User: The target is the anti-sigma F factor antagonist from Bacillota.

Target sequence: MDWETRTVDGVLVVRLNGEIDLNTCDVLRSELDRLLKLYNSPHLVLNLGDVTFVDSSGLGVILGRYRQLTEENRRLAIVGLQPQVKRAFELSGLLRVIRVYASEDEAIAGVSKEVTA

Starting nanobody, numbered sequentially along the chain: QVQLQESGGGLVQPGGSLRLSCAASGRTDNIQFVSWFRQAPGKEREFVAVALVAVNLTFYADSVQGRFTVSRDDAKNTVYLQMNSLKPEDTAVYYCAIAIVIRRGEYEQYWGQGTQVTVSA

Co-folded model of the target and the binder:
């Protein structure tokens, strides 16, 4: 599993690929925590467009970061869900909890709104 | 095959409590998600809560956070939804659902028949 990172206007964008499951979730959790500390960016965008599988342990990493950020008035959004990954979000009911955008630009705008209010 | 049976619904006054049960039978290995949904007449089915089985983590919809609690009795293959401080807007048919991984990237979902919860003065 590889990832790419960039920052845009107070938003950390992390692009993931491969599978997020029991075998990979501890590394992903540790790396997301490291990146969130390393970059002084309040919001997170996860691009899952190249992610091919997510199980409940993988969803737990994503939702754990979602809960943590939300408690700090920080936002998490997702870009891109392949059909089988979208299915996992639908079946868990979480498609209505975490905002999903069609593009990184839309997601960055979405998590940045109300920062100036 | 998995079969789900909800029970515990009923009529209750505002401020009251109910505990819903969802008993699972059949092939129950590889369960990934156990979810509760509800549907009021004329409205779309909405998310209430999910338990992520592998990591024992629960998420709730904002509208029920702090009032509803999910718990599990693995010996009975039963999931519970404890509903406290009930409001008229909680009136709905409540459904449990489970998702089982058949193979990588492929899920099978099973629904219960639903149990009616009515909250009225």
């Amino acid at each position: 599993m590889d990832w790419e990172t960039r920052t845009v206007d107070g938003v950390l964008v992390v692009r993931l690929n491969g599978e997020i499951d029991l075998n990979t979730c501890d590394v992903l959790r540790s790396e997301l925590d490291r990146l969130l500390k390393l970059y002084n960016s309040p919001h997170l965008v996860l691009n899952l467009g190249d992610v091919t599988f997510v199980d409940s342990s993988g969803l737990g990493v994503i939702l754990g970061r979602y809960r943590q950020l939300t408690e700090e008035n920080r936002r998490l959004a997702i870009v891109g869900l392949q059909p089988q990954v979208k299915r996992a979000f639908e079946l868990s009911g979480l498609l209505r909890v975490i905002r999903v955008y069609a593009s990184e630009d839309e997601a960055i705008a979405g998590v940045s709104k109300e920062v100036t209010a | 095959q998995v079969q789900l049976q909800e029970s515990g619904g009923g009529l209750v006054q505002p401020g009251g409590s109910l505990r819903l049960s969802c008993a699972a039978s059949g092939r129950t290995d590889n369960i990934q998600f156990v979810s509760w949904f509800r549907q009021a007449p004329g409205k779309e089915r909405e998310f209430v809560a999910v338990a992520l089985v592998a990591v024992n983590l629960t998420f709730y919809a904002d509208s029920v956070q702090g009032r509803f609690t999910v718990s599990r009795d693995d010996a009975k293959n039963t999931v519970y939804l404890q509903m406290n401080s009930l409001k008229p807007e909680d009136t709905a048919v409540y459904y449990c659902a489970i998702a089982i991984v058949i193979r990588r990237g492929e899920y099978e979902q099973y629904w219960g028949q639903g149990t009616q919860v009515t909250v009225s003065a």

All structures and binding effects here are computed predictions, not measurements.

In the first trial, what does the nanobody swap Asp29Phe do?

Expert: Asp29Phe is predicted to leave binding about the same. Neither side chain makes a steady contact with the target from this CDR1 position, so the new ring seems to have nothing to rest against. The starting design remains the running best.

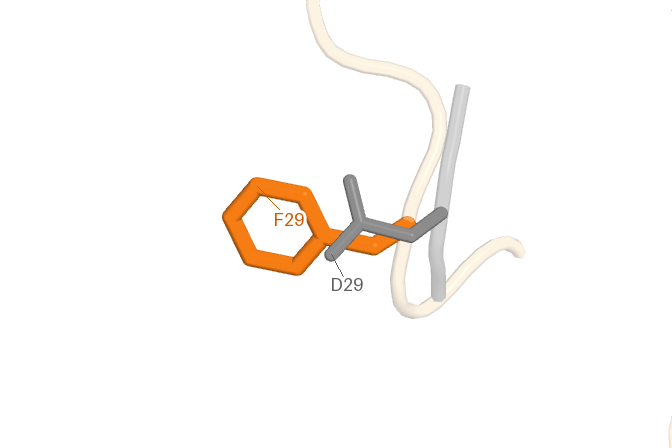
Asp29Phe, with the old side chain in gray and the new in orange; target residues, blue in these close-ups, are too distant to appear here. Throughout, dashed lines are the polar contacts of just the one model drawn; the text counts only contacts that most of the models share.

User: What about Ala54Gly in CDR2?

Expert: It is predicted to be tolerated, with no gain, and is not kept. The backbone hydrogen bond from Ala54 to target Ser56 disappears, but the backbone of neighboring binder Val53 forms one instead, which may compensate.

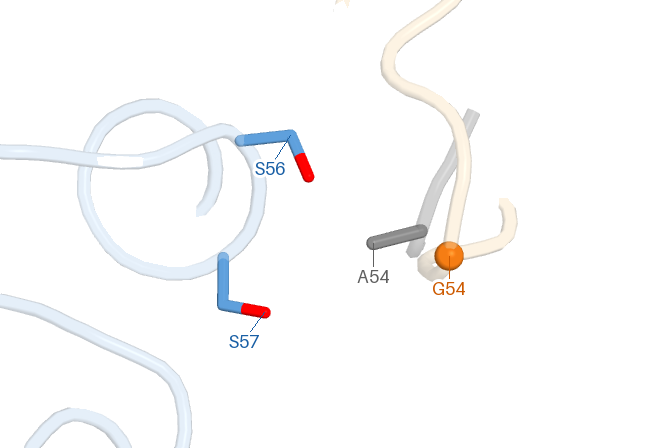
Ala54Gly beside target Ser56 and Ser57.

User: And Val53Ile, next door?

Expert: Predicted binding is essentially unchanged, so valine stays. Both side chains only graze target Ser56, suggesting that the extra carbon adds little buried surface. Elsewhere, binder Arg45 gains a backbone hydrogen bond to target Arg96, while binder Arg104 stops packing against target Glu19.

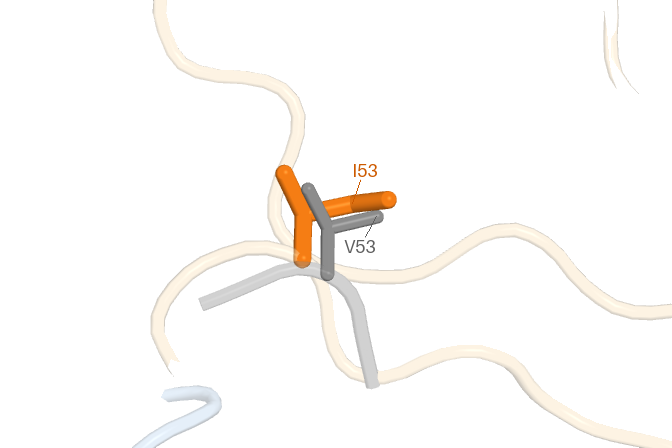
Val53Ile, with no target residue near enough to be drawn.

User: How does Tyr107Phe in CDR3 fare?

Expert: The swap is predicted to be neutral and is not carried forward. Tyrosine hydrogen-bonds to the backbone of target Val54 and lies against Ala88 and Leu91. Phenylalanine, lacking the hydroxyl, loses the bond but keeps that packing and also reaches target Phe53 and Arg87. The bond appears dispensable, or else offset by the wider contact.

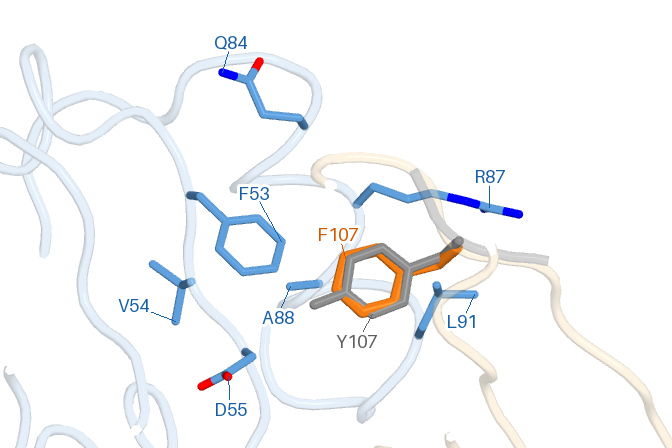
Tyr107Phe among target Phe53, Val54, Arg87, Ala88 and Leu91.

User: What happens with Gly105Met in the same loop?

Expert: There is no clear predicted gain or loss, and glycine stays. Glycine only brushes target Phe53 and Gln84, whereas methionine settles against Thr52 and Phe53. However, binder Arg104 gives up its packing with target Glu19 and Phe53, so the loop may simply be trading contacts.

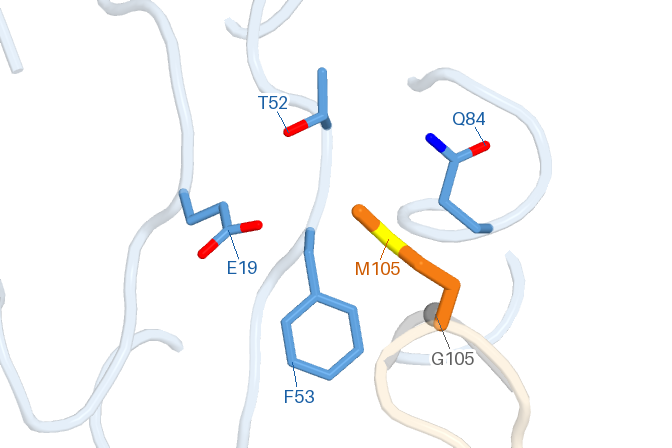
Gly105Met with target Glu19, Thr52, Phe53 and Gln84.

User: What does Leu52Ser do in CDR2?

Expert: This variant is predicted to bind more weakly and is set aside. Leucine sits against Leu59 and Leu63 on a target helix, a greasy surface that a small, polar serine would probably cover poorly. The variant cannot be placed reliably on the target, so that explanation rests on the old contacts.

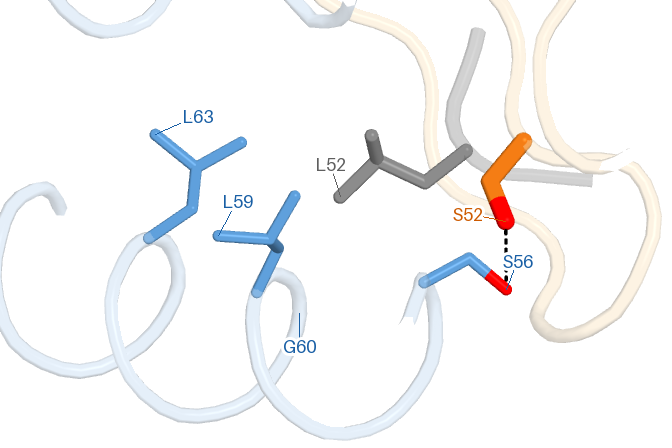
Leu52Ser with target Ser56, Leu59, Gly60 and Leu63.

User: And Tyr107Lys?

Expert: Tyr107Lys is predicted to impair binding, so tyrosine is retained. No dependable bound arrangement emerges for lysine. Since phenylalanine manages without the bond to target Val54, the likelier problem is replacing a ring with a flexible, charged chain beside nonpolar target Ala88 and Leu91.

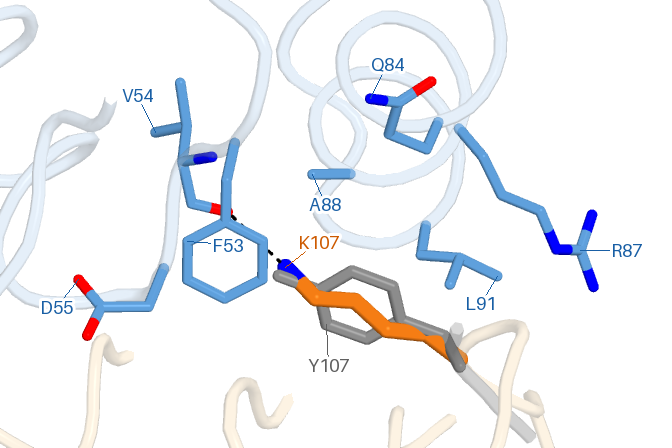
Tyr107Lys near target Phe53, Val54, Ala88 and Leu91.

User: What comes of Gln32Leu in CDR1?

Expert: It is predicted to bind about as well as the running best, which stands. Glutamine hydrogen-bonds to both the side chain and backbone of target Ser56. Leucine's side chain cannot, but it touches target Asp55, Ser56 and Leu59, and its backbone bonds to Ser56. These contacts plausibly make up for the missing amide.

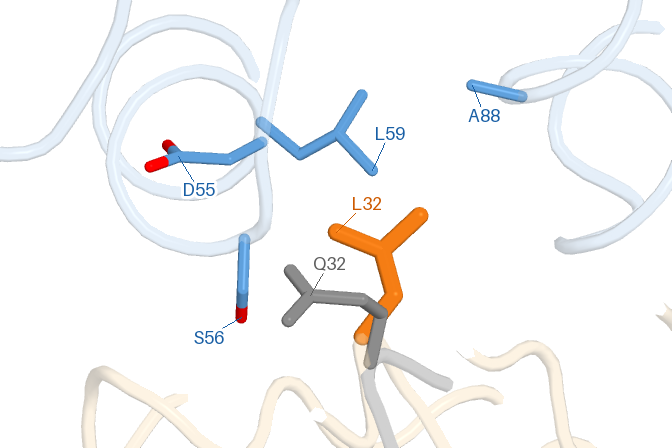
Gln32Leu beside target Asp55, Ser56 and Leu59.

User: How about Gly105Phe?

Expert: Gly105Phe is predicted to be tolerated without benefit, and is not adopted. The ring meets target Glu19 and Phe53, where glycine offers almost nothing. Binder Arg104 loses its packing with those same residues and its salt bridge to target Asp21. As with methionine, the bulk seems to come at the neighbor's expense.

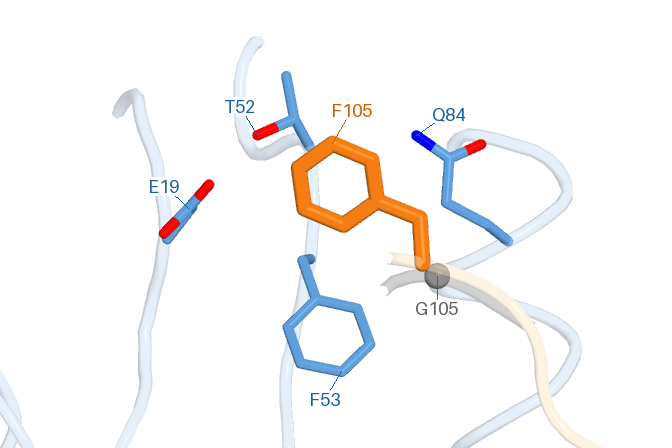
Gly105Phe with target Glu19, Thr52 and Phe53.

User: What does Tyr107Leu do?

Expert: Predicted binding holds roughly level, and tyrosine stays. Leucine loses the hydrogen bond to target Val54 but preserves contact with Ala88 and Leu91. Taken with phenylalanine and lysine, this suggests that hydrophobic coverage of the patch matters more than aromaticity.

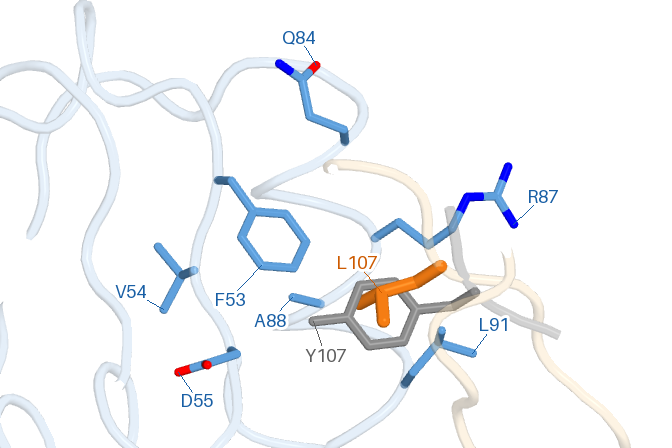
Tyr107Leu near target Val54, Ala88 and Leu91.

User: And Thr58Ile in CDR2?

Expert: The predicted effect is negligible, so the running best is unchanged. Threonine's backbone hydrogen-bonds to target Arg67, while isoleucine only skims that residue. Neighboring binder Phe59 picks up a contact with target Leu94, perhaps balancing the loss.

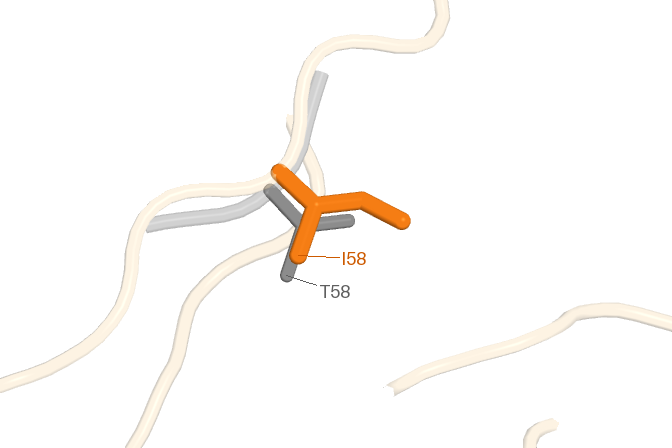
Thr58Ile, with no target residue within drawing distance.

User: What is the result of Gly105Leu?

Expert: It is predicted to be neutral and is not kept. Leucine rests against target Phe53, which glycine hardly reaches, but binder Arg104 loses its packing and salt bridge with target Glu19. Methionine, phenylalanine and leucine all gain contact here while costing Arg104 some, which may be why none helps.

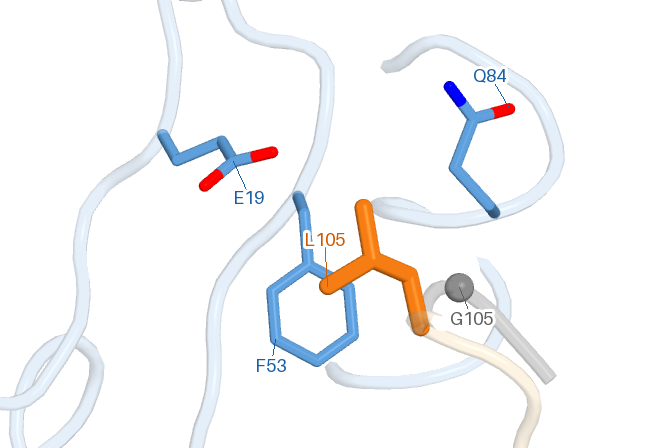
Gly105Leu with target Glu19, Phe53 and Gln84.

User: What about Phe59Met in CDR2?

Expert: This variant is predicted to bind more tightly and becomes the running best. Phenylalanine lies against target Leu63 and Arg67; methionine keeps Leu63 and trades Arg67 for Gly93 and Leu94. A flexible, unbranched hydrophobic chain may fit between these leucines better than a rigid ring.

Other contacts shift too. Binder Phe47 moves from target Gly93 to Arg96, binder Ala54 and Val55 gain packing with target Ser56 and Gly60 respectively, and binder Phe33 leaves target Ala88. The benefit may therefore involve a wider resettling.

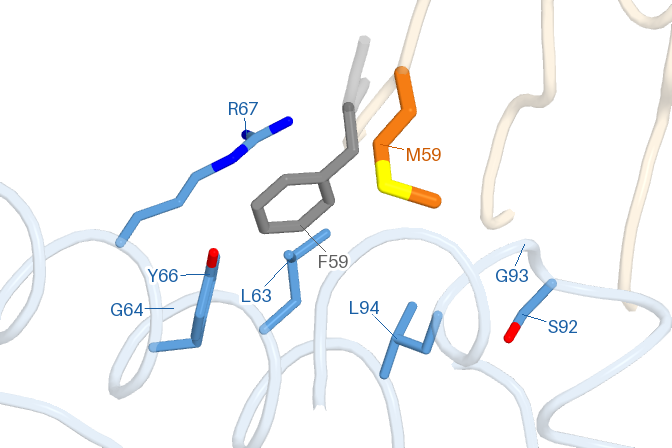
Phe59Met among target Leu63, Arg67, Gly93 and Leu94.

User: With Met59 in place, what does Phe33Ile do in CDR1?

Expert: Phe33Ile is predicted to improve binding, and the running best now carries both Ile33 and Met59. Phenylalanine contacts target Ser56, Leu59, Leu91 and Ser92, while isoleucine keeps only Leu91 and Ser92. Binder Tyr107 also loses a contact with target Arg87. These losses do not explain the gain, though a more compact hydrophobic residue might let the surfaces meet more comfortably.

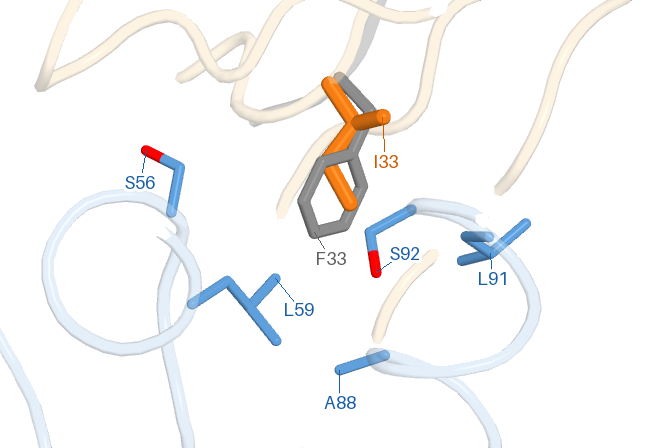
Phe33Ile with target Ser56, Leu59, Leu91 and Ser92.

User: How does Leu52Phe fare on that design?

Expert: It brings a large predicted loss, so leucine is kept. In the running best, Leu52 leans on target Leu59; with phenylalanine, the complex has no trustworthy arrangement. The ring is still hydrophobic but may be too bulky. Together with serine, it suggests that this position needs a particular size as well as nonpolar character.

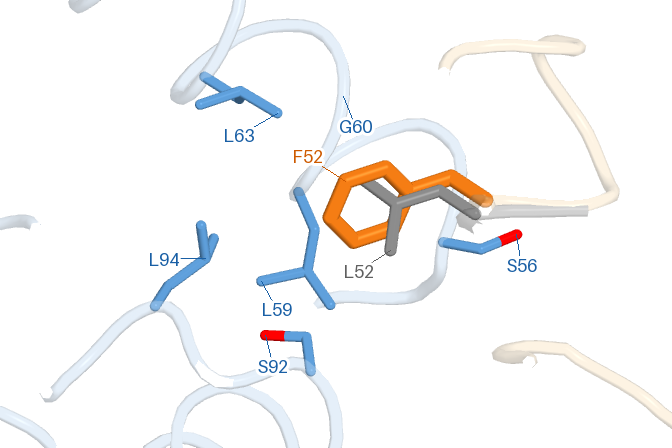
Leu52Phe among target Ser56, Leu59, Leu63 and Leu94.

User: And Leu52Ile?

Expert: Leu52Ile is predicted to bind far more weakly and is dropped. Isoleucine touches target Ser56 instead of Leu59. Binder Gln32 loses its hydrogen bond to the Ser56 backbone, and binder Ala54 loses both its bond and its packing with that serine. Leucine and isoleucine are the same size, so shape is the likely cause: branching closer to the backbone may pull the side chain off Leu59 and disturb the neighboring loops.

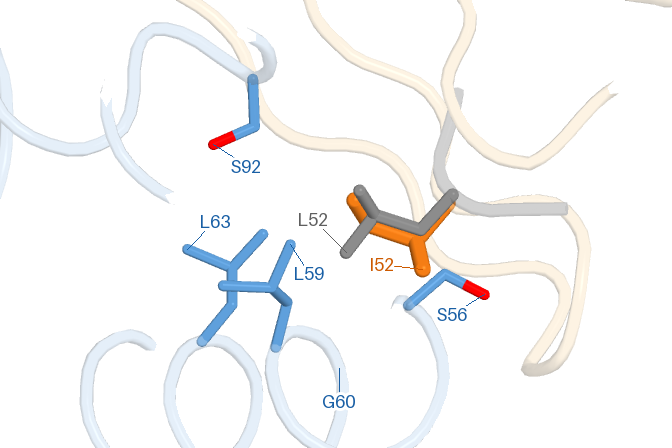
Leu52Ile beside target Ser56, Leu59, Gly60 and Leu63.

User: What does Thr58Ile do now that Ile33 and Met59 are present?

Expert: Here it is predicted to be damaging, and threonine stays. Both residues make the backbone hydrogen bond to target Arg67, so the contacts offer no explanation. The same swap is neutral in the starting design, a reminder that predicted tolerance can depend on the surrounding sequence.

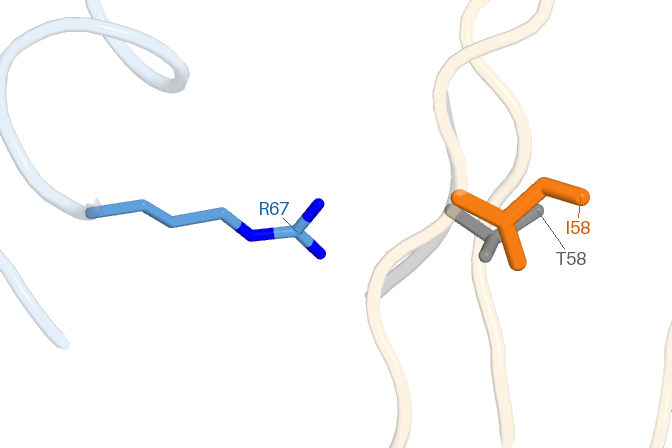
Thr58Ile next to target Arg67.

User: What happens with Tyr107Asn?

Expert: The result is a predicted loss, leaving the running best as it is. Asparagine touches target Phe53 but gives up the Val54 bond and the contacts with Ala88 and Leu91. Binder Gln32 and Ser35 gain hydrogen bonds, apparently without making up the difference. Since phenylalanine and leucine both keep the Ala88 and Leu91 contacts, a short, polar amide probably fails to cover that patch.

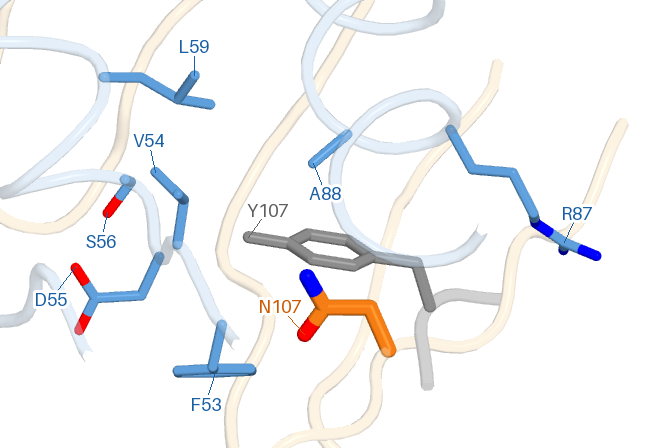
Tyr107Asn with target Phe53, Val54, Arg87 and Ala88.

User: And Ile33Lys?

Expert: Ile33Lys is predicted to impair binding severely, so isoleucine remains. Isoleucine nestles against target Leu91 and Ser92, and the lysine variant yields no reliable placement. A plausible reason is the cost of burying a charge where isoleucine and phenylalanine both offer nonpolar surface.

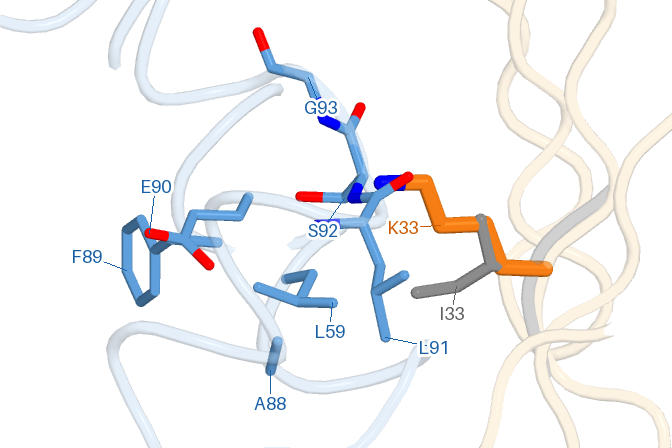
Ile33Lys laid onto the earlier design's pose, with target Leu59, Ala88, Leu91 and Ser92.

User: Which design comes out best overall?

Expert: The nanobody carrying Phe33Ile and Phe59Met. It is predicted to bind much more tightly than the starting design, with moderate confidence in the modelled interface.

Its sequence is: QVQLQESGGGLVQPGGSLRLSCAASGRTDNIQIVSWFRQAPGKEREFVAVALVAVNLTMYADSVQGRFTVSRDDAKNTVYLQMNSLKPEDTAVYYCAIAIVIRRGEYEQYWGQGTQVTVSA

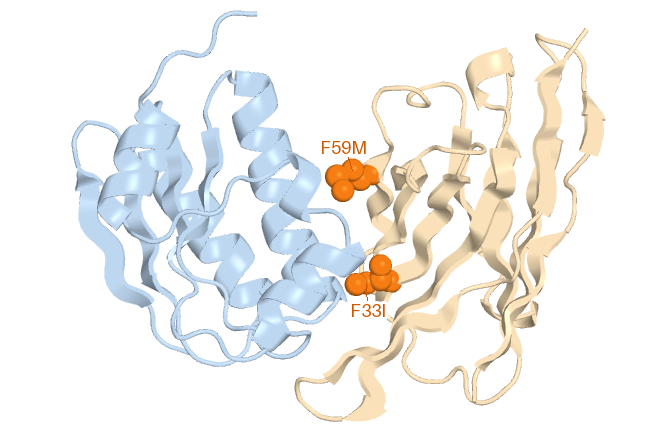
The whole final complex, with the target in pale blue, the binder in pale orange, and the side chains from Phe33Ile and Phe59Met as orange spheres.

User: What does this target want from a binder?

Expert: The predictions favor well-fitted hydrophobic side chains against the target's helical surface around Leu59, Ala88, Leu91 and Leu94. Binder position 52, facing target Leu59, looks the most exacting, with leucine preferred over serine and strongly over phenylalanine and isoleucine. At 33, isoleucine against target Leu91 and Ser92 is favored over phenylalanine. So is methionine at 59, which in the final design meets target Gly93, Leu94 and Val97. Position 107 accepts tyrosine or, at least in the starting design, phenylalanine or leucine, all covering target Ala88 and Leu91.

Around these, binder Gln32 and the Ala54 backbone hydrogen-bond to target Ser56, and the tolerated swaps at both positions come with a replacement bond to that serine. Threonine is favored over isoleucine at 58, beside target Arg67, once Ile33 and Met59 are present.

The predictions argue against lysine at 33 or 107, small polar residues at 52 or 107, and changing leucine's shape at 52. Extra hydrophobic bulk at 29, 53 or 105 brings no predicted gain, so they favor refining the fit of existing contacts over adding more at the edges.